Q: The target is a DUF3558 domain-containing protein from Streptomyces, and the binder is a nanobody. Both are numbered straight along the chains shown here.
Target: MRLGTIARGLAPVAAALVGLGALGACSGDLSGEDDPSVNPGSGTAGSAQPGRYSGLPEPCGAVGDDTLRELLPGGDPEVYAGEPMVTYDTGRRVGCSWHLGAETGTHQLSVDLQRVISYDPGVSDDDQAELDFEERADEAGVPVGGADGGSAPPSDDPFAPRPLDGIGDVAFIDDRLTSTNPGERRAVTLAFRNANVLVTVQYTVSTTVADEDLDSGSLQQRAQTVARQLAEGFDS
Starting nanobody: QVQLQESGGGLVQPGGSLRLSCAASGDISNLFALGWYRQSPGKQRELVATIWSDGSTYHVYSVKGRFTISRENAKNAWYLQMNSLKPEDTGVYYCHAWFGGGKQSWGQGTQVTVSS

The predicted pose of the binder on its target:
Amino acid sequence: MRLGTIARGLAPVAAALVGLGALGACSGDLSGEDDPSVNPGSGTAGSAQPGRYSGLPEPCGAVGDDTLRELLPGGDPEVYAGEPMVTYDTGRRVGCSWHLGAETGTHQLSVDLQRVISYDPGVSDDDQAELDFEERADEAGVPVGGADGGSAPPSDDPFAPRPLDGIGDVAFIDDRLTSTNPGERRAVTLAFRNANVLVTVQYTVSTTVADEDLDSGSLQQRAQTVARQLAEGFDS
Amino acid sequence: QVQLQESGGGLVQPGGSLRLSCAASGDISNLFALGWYRQSPGKQRELVATIWSDGSTYHVYSVKGRFTISRENAKNAWYLQMNSLKPEDTGVYYCHAWFGGGKQSWGQGTQVTVSS
């Protein structure tokens, strides 16, 4: 009797369709850098250039214990072990989540690391990741272009999504406060790209009363500390 | 209650420079962002520049490259260095703080006049 039926085979088809997000990307690449393969007849122009990273770190150990205790104060040791994301391919996507519940509120942290693979021989994995990140930033309304002078002025609201320097190659942060009646919930999302890897940090704190745990500056700084540790961990 | 006090305004010729200061009194431990705003004669108050608690900054298009917002880490003080001043920069300049809980505080303003 064979019990080794792999249930994974049907879900990967959906993941392969995600790679088609660059439907219009190939129409604009006429820069004249056709090296090394310019063989129209052979069908093998070469595979896409591989990205800087060929694998992903173990995500639950990628955040330091002292950092986890700062973000999730007063938890039992099991809280800081985290729960690994269920994924079909740990070479392409990994993540971890941590949850601390109390009567006065909750603290939640999640990290998500995605290694981007290009299926276009003319677009490297790193370039595909750059395109994917730009689309995500555009959807968030963030001018991640830095020095471009901006065609649209940013919001007067300092809590609106904004770019950050010093985290990966490019980053942005979003901060949202929601009334939960009773209480409040603040969700900080920090996204960054480091070469061919897209990283998302989500840090959410809720409370039944307003307190300093919902302070934007502190919560954003905590999320940035996590993001810096993840970025540094790629070279270990 | 945080109080903000601007200083450093004055009369200056076109092409000149001024440095505005914003001093805070009170507890700023949860300060999230500070902005400089200006109000030109007959116009609404408009954003000029922002600095966040993490050190990131933003300058509106019309002042980018001429003005620089900064913070002195050892003090409760923020600055707006204004170079290559133009008559269009004339107005009352305010500092404005946002705190992590959504509270806000405004300064009283300092006059900047750019005129020959």
């Amino acid at each position: 009797m064979r019990l080794g039926t792999i249930a994974r085979g049907l879900a990967p088809v959906a993941a392969a369709l995600v790679g088609l997000g660059a439907l219009g990307a190939c129409s604009g690449d006429l820069s004249g850098e056709d090296d090394p393969s310019v063989n129209p007849g052979s069908g093998t122009a070469g595979s896409a250039q591989p990205g800087r990273y060929s694998g992903l770190p173990e995500p639950c150990g990628a955040v330091g214990d002292d950092t986890l205790r700062e973000l999730l104060p007063g938890g039992d040791p099991e809280v800081y072990a985290g729960e690994p994301m269920v994924t079909y391919d740990t070479g392409r996507r990994v993540g971890c989540s941590w949850h601390l519940g109390a009567e006065t509120g909750t603290h939640q942290l999640s990290v998500d690391l995605q290694r981007v693979i290009s299926y276009d021989p003319g677009v490297s994995d790193d370039d595909q990741a750059e395109l994917d990140f730009e689309e995500r930033a555009d959807e968030a309304g963030v001018p991640v272009g830095g020095a471009d002078g901006g065609s649209a002025p940013p919001s007067d609201d300092p809590f609106a999504p904004r770019p950050l320097d010093g985290i990966g190659d490019v980053a942005f942060i979003d901060d949202r406060l929601t009334s939960t009646n009773p209480g409040e919930r603040r969700a900080v999302t920090l996204a960054f790209r480091n070469a061919n890897v897209l990283v998302t940090v989500q840090y959410t704190v809720s409370t039944t009363v307003a307190d300093e745990d919902l302070d934007s500056g502190s919560l954003q700084q905590r999320a940035q500390t996590v993001a810096r540790q993840l970025a540094e961990g790629f070279d270990s | 209650q945080v109080q903000l006090q601007e200083s450093g305004g004055g009369l200056v010729q076109p092409g000149g420079s001024l440095r505005l200061s914003c001093a805070a009194s009170g507890d700023i431990s949860n300060l999230f962002a500070l902005g400089w705003y200006r109000q030109s004669p007959g116009k609404q108050r408009e954003l000029v520049a922002t600095i966040w608690s993490d050190g990131s900054t933003y300058h509106v298009y019309s002042v980018k490259g001429r003005f620089t917002i900064s913070r002195e880490n050892a003090k409760n003080a923020w600055y707006l260095q204004m170079n290559s001043l133009k008559p269009e920069d004339t107005g009352v300049y305010y500092c404005h703080a946002w705190f992590g809980g959504g509270k806000q505080s405004w300064g009283q303003g300092t006059q900047v006049t750019v005129s020959s």
The structures and the effects of the edits are all computed, the effects from modelled interfaces, and none of it is measured in an experiment. The first round takes W98→L, in CDR3. Is the W98→L variant worth pursuing for binding?

A: No, it is predicted to bind much worse, so the starting design remains the best design so far. W98 packs against the target's P158 and F159. With L98 the model finds no pose it can trust, so any new contacts can't be read. Leucine is also nonpolar, but it is smaller and has no aromatic ring, which probably leaves this proline and phenylalanine poorly covered.

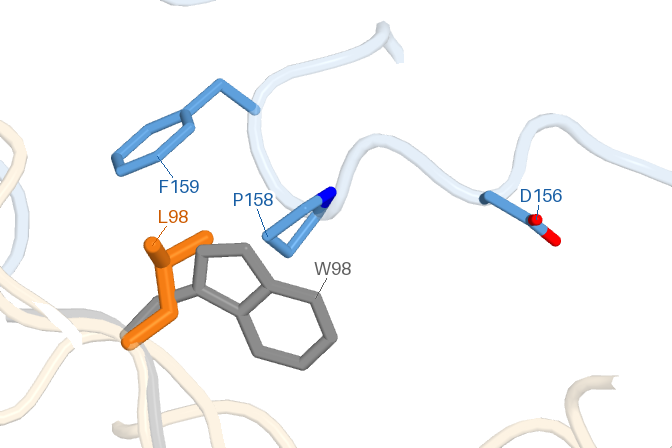
Close-up of W98→L, the variant laid onto the earlier design's pose, with the old side chain gray, the new one orange and target residues D156, P158 and F159 blue. The close-ups each come from a single predicted structure, whose polar contacts are dashed; the discussion ignores those that don't recur across predictions.

Q: The next round turns to CDR1 with F32→Y. What's the binding verdict on F32→Y?

A: Unfavorable: much weaker binding is predicted, and the edit is dropped. F32 packs on the target's P158, F159, S216 and Q220. Y32 keeps the ring but adds a hydroxyl, and the modelled complex loses its dependable pose. The likely problem is that added polar group, in a spot where F32 makes only packing contacts.

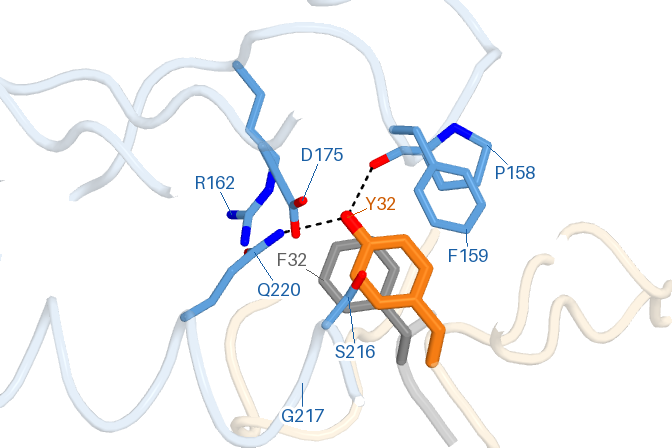
Close-up of F32→Y with target residues P158, F159, R162, D175, S216, G217 and Q220.

Q: At the same position, F32→L removes the ring and stays nonpolar. Might the F32→L variant be expected to bind the target more poorly?

A: Yes, poorer binding is expected, and F32 stays. The pose shifts, leaving L32 packed on the target's F159 and G217. Binder residues A33 and W52 now reach F159, and S53 hydrogen-bonds to Q221. In exchange, D54 loses its salt bridge with R162 and its hydrogen bond to Q224, and S56 loses its hydrogen bond to R162. Leucine probably fills the site too poorly to hold the original pose, and the new contacts don't make up for the lost polar ones.

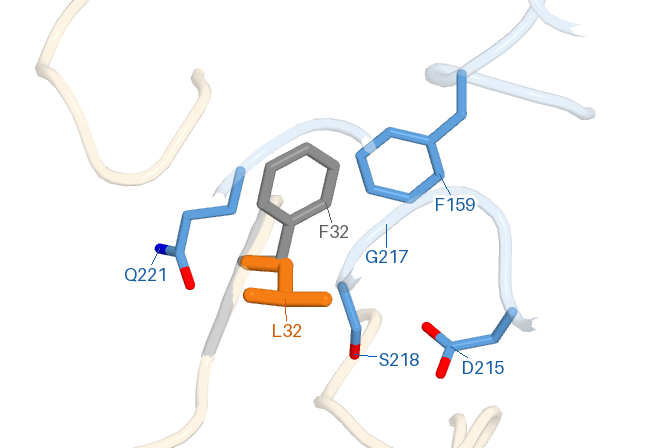
Close-up of F32→L, the old binder laid onto the new pose, with target residues F159, D215, G217, S218 and Q221.

Q: S56, in CDR2, hydrogen-bonds to the target's R162. The edit is S56→D, which brings in a negative charge. Does S56→D cost us anything in binding to the target?

A: Yes, a large loss of binding is predicted, and S56 is kept. No reliable pose emerges for D56. An acid near an arginine might look promising, so the contacts don't explain this result. Repulsion from the target's own acidic D165, which lies nearby, is one possible factor.

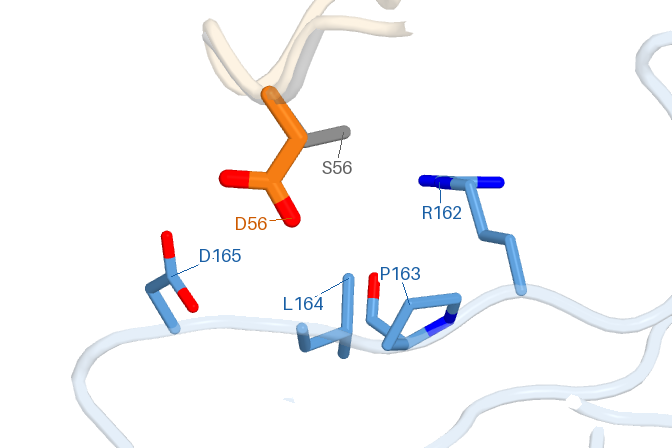
Close-up of S56→D, the variant laid onto the earlier design's pose, with target residues R162, P163, L164 and D165.

Q: Also in CDR2, W52→Y swaps one aromatic side chain for another. Does W52→Y confer improved recognition of the target?

A: No, recognition is predicted to worsen greatly, so W52 stays. W52 packs on the target's P158 and R162 and also hydrogen-bonds to the backbone of P158. Y52 still packs on both residues, but that hydrogen bond is gone and the pose shifts. Packing alone seems not to be enough here.

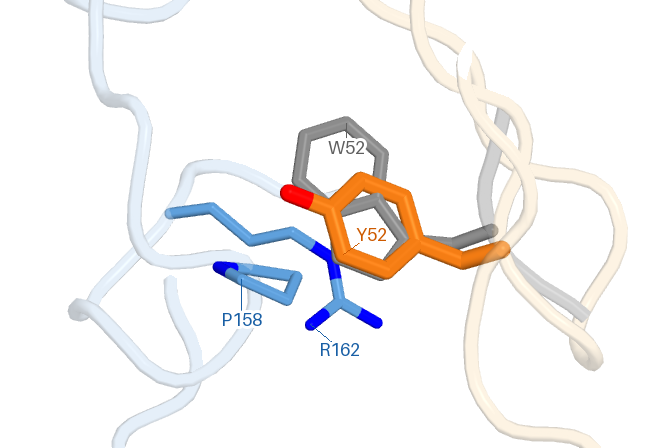
Close-up of W52→Y with target residues P158 and R162.

Q: The following round tries W52→F, an aromatic ring with no polar group. Is the W52→F variant worth pursuing for binding?

A: No, it is predicted to bind far worse, and the best design so far is unchanged. The model gives no trustworthy pose for F52. Phenylalanine cannot form the side-chain hydrogen bond that W52 makes to the backbone of P158, and it is smaller, so either lack could contribute.

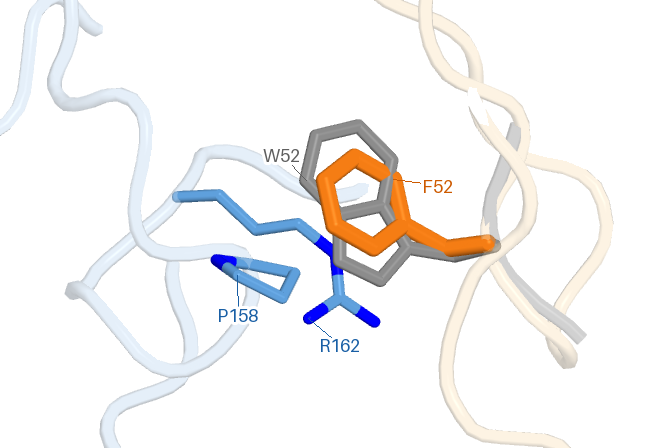
Close-up of W52→F, the variant laid onto the earlier design's pose, with target residues P158 and R162.

Q: Next door in CDR2, S53→F replaces a small polar residue with a large aromatic one. What's the binding verdict on S53→F?

A: Favorable: stronger binding is predicted, and the edit is carried forward. S53 has only a marginal contact with the target's G217. F53 packs on G217, Q220 and Q221, so the gain probably comes from a large side chain covering a surface that serine leaves mostly untouched.

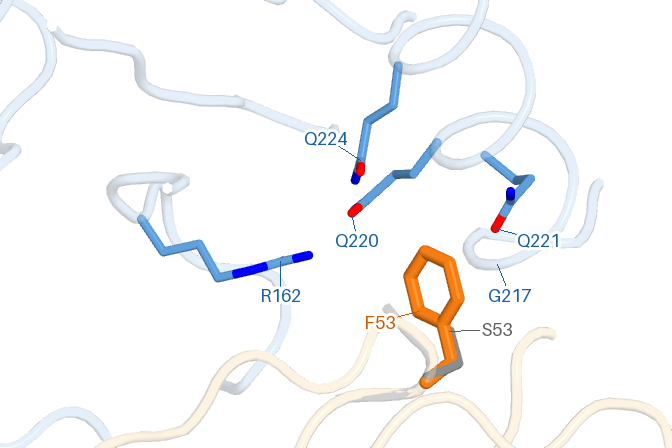
Close-up of S53→F with target residues R162, G217, Q220, Q221 and Q224.

Q: With F53 in place, the next round returns to CDR1 for F32→I. Might the F32→I variant be expected to bind the target more poorly?

A: Yes, much poorer binding is expected, and F32 remains. In the best design so far, F32 packs on the target's P158, F159, S216, G217 and Q220. I32 yields no pose firm enough to interpret. Like leucine, isoleucine is nonpolar but lacks the flat aromatic ring, which this site seems to need.

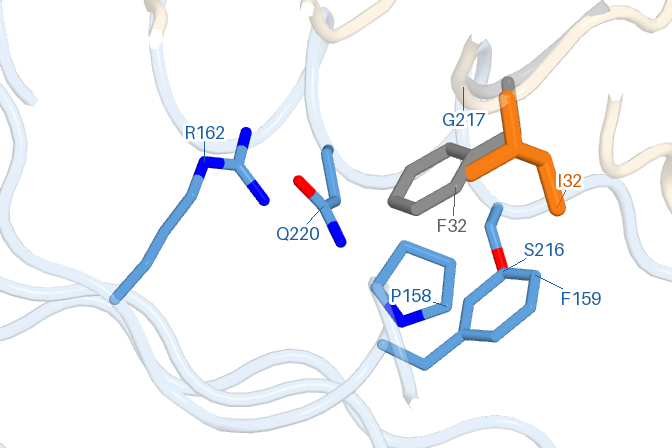
Close-up of F32→I, the variant laid onto the earlier design's pose, with target residues P158, F159, R162, S216, G217 and Q220.

Q: In CDR3, G100→S adds a small polar side chain. Does G100→S cost us anything in binding to the target?

A: No cost; binding is predicted to hold at about the same level, and the edit is not adopted. G100 only grazes the target's D215 and S216. S100 packs on D215, hydrogen-bonds to it, and also hydrogen-bonds to the backbone of G217. The contacts don't show why these additions bring no gain.

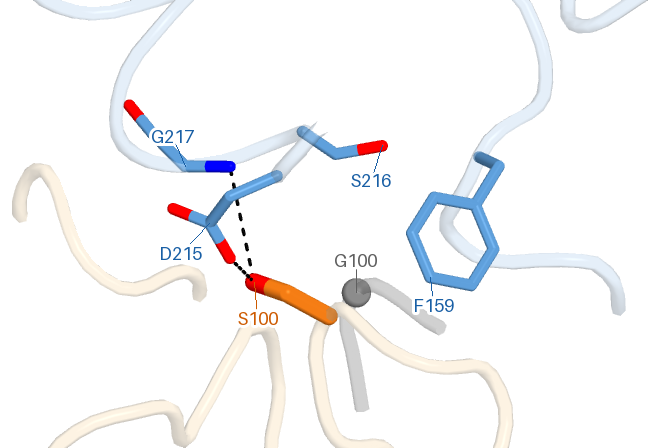
Close-up of G100→S with target residues F159, D215, S216 and G217.

Q: The same glycine now gets a much bulkier edit, G100→Y. Does G100→Y confer improved recognition of the target?

A: No, recognition is predicted to be far worse, and G100 stays. Y100 does pack on the target's D215 and S216, and the binder's Y58 gains packing on P154, but F32 loses its contact with G217. The bulk of tyrosine may disturb the neighboring fit, since the small serine was tolerated here.

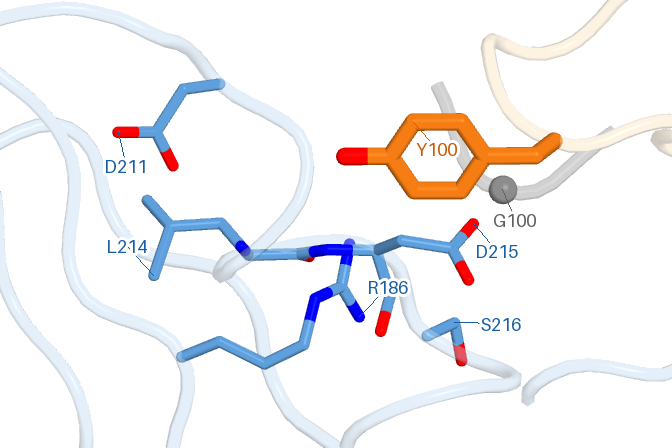
Close-up of G100→Y with target residues R186, D211, L214, D215 and S216.

Q: Further along CDR3, G102→R introduces a long, positively charged side chain. Is the G102→R variant worth pursuing for binding?

A: Yes, it is predicted to bind better, and it joins F53 in the best design so far. G102 has no steady contact with the target. R102 forms a salt bridge with the target's D157 and packs on F159, so opposite charge and added reach are the likely reasons.

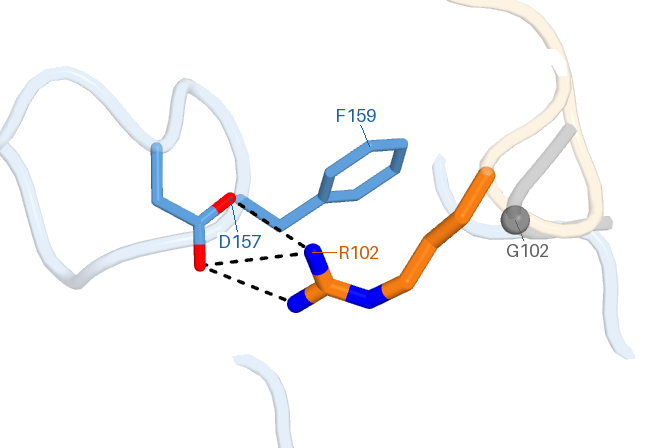
Close-up of G102→R with target residues D157 and F159.

Q: Position 56 in CDR2 comes up again, this time as S56→N, which is polar but uncharged. What's the binding verdict on S56→N?

A: Favorable: stronger binding is predicted, and N56 is kept. S56 now touches the target's R162 and L164 only lightly. N56 packs on L164 and hydrogen-bonds to the backbone of D165, while the binder's L47 gains packing on D156. The larger polar side chain probably helps by combining packing with a hydrogen bond, without the charge that D56 brought.

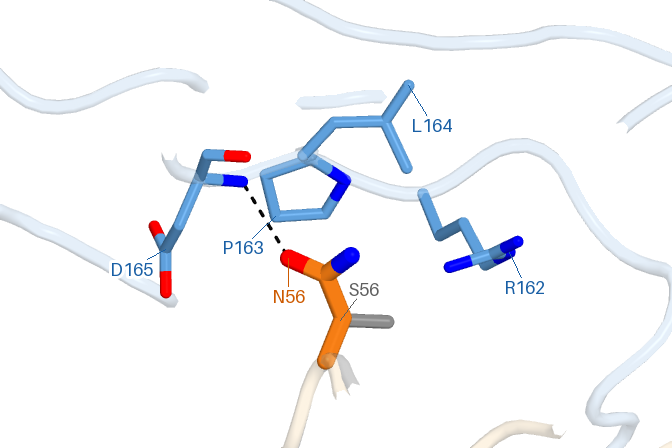
Close-up of S56→N with target residues R162, P163, L164 and D165.

Q: Back at position 52, W52→D puts an acid close to the target's R162. Might the W52→D variant be expected to bind the target more poorly?

A: Yes, much poorer binding is expected, and W52 stays. D52 has no pose the model can support. Aspartate is small and charged, so it probably cannot replace the broad packing of tryptophan on P158 and R162, even with an arginine nearby.

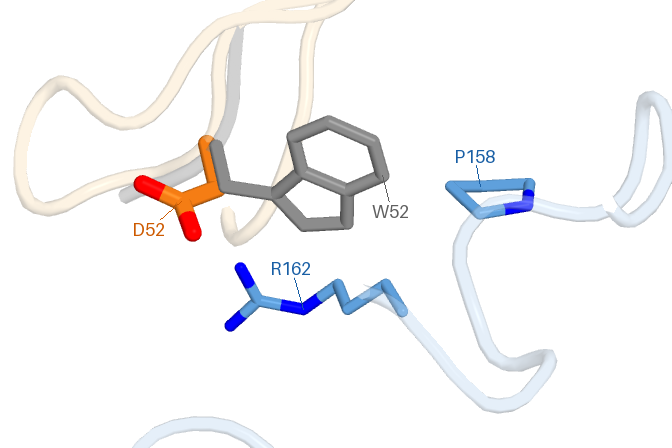
Close-up of W52→D, the variant laid onto the earlier design's pose, with target residues P158 and R162.

Q: The next edit is N56→L, trading a polar side chain for a nonpolar one of similar size. Does N56→L cost us anything in binding to the target?

A: Yes, binding is predicted to be lost, and N56 is retained. L56 packs on the target's R162, L164 and D165, touching more residues than N56 does, but the hydrogen bond to the backbone of D165 disappears. Leucine's side chain cannot form one, and the extra packing seems not to compensate.

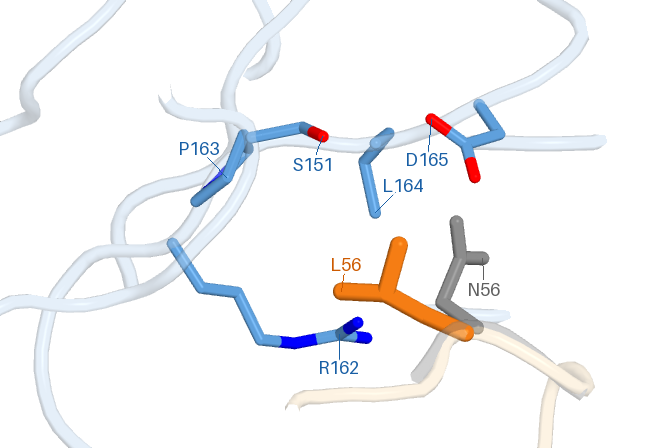
Close-up of N56→L with target residues S151, R162, P163, L164 and D165.

Q: That was the final round. Which design comes out on top?

A: The one carrying S53→F, G102→R and S56→N, which is predicted to bind far better than the starting nanobody.
Final nanobody: QVQLQESGGGLVQPGGSLRLSCAASGDISNLFALGWYRQSPGKQRELVATIWFDGNTYHVYSVKGRFTISRENAKNAWYLQMNSLKPEDTGVYYCHAWFGGRKQSWGQGTQVTVSS

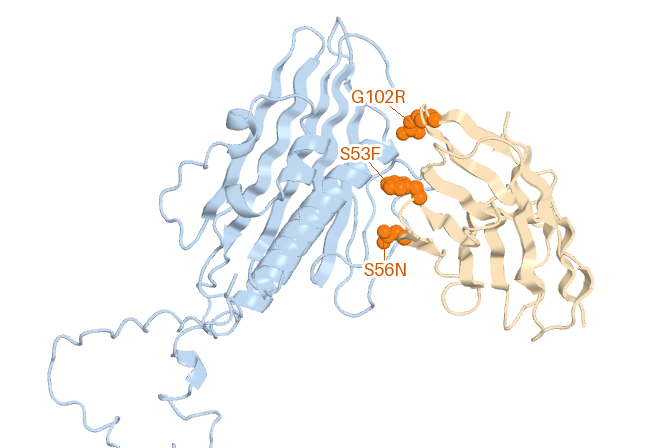
The whole final complex, with the target pale blue, the binder pale orange and the side chains that differ from the start shown as orange spheres.

Q: What does this target want from a binder?

A: The predictions favor an aromatic core around the target's P158 and F159. Position 32 wants phenylalanine: tyrosine, leucine and isoleucine all fare worse. Position 98 favors tryptophan over leucine, the only alternative tried. Position 52 wants tryptophan, which both packs and hydrogen-bonds; tyrosine, phenylalanine and aspartate all fall far short.

Around that core, a large aromatic at 53 suits the surface formed by G217, Q220 and Q221, and a positive charge at 102 suits D157. Position 56 favors a neutral polar side chain that can reach the backbone of D165, with asparagine ahead of serine and leucine, and aspartate strongly disfavored. D54 pairs with R162 and hydrogen-bonds to Q224 in the final model; it was never varied, so its importance is only inferred.

What to avoid is bulk at position 100, where glycine and serine do equally well but tyrosine does not. More contacts alone are no guide either: Y100 and L56 both gain some and are still predicted to bind worse.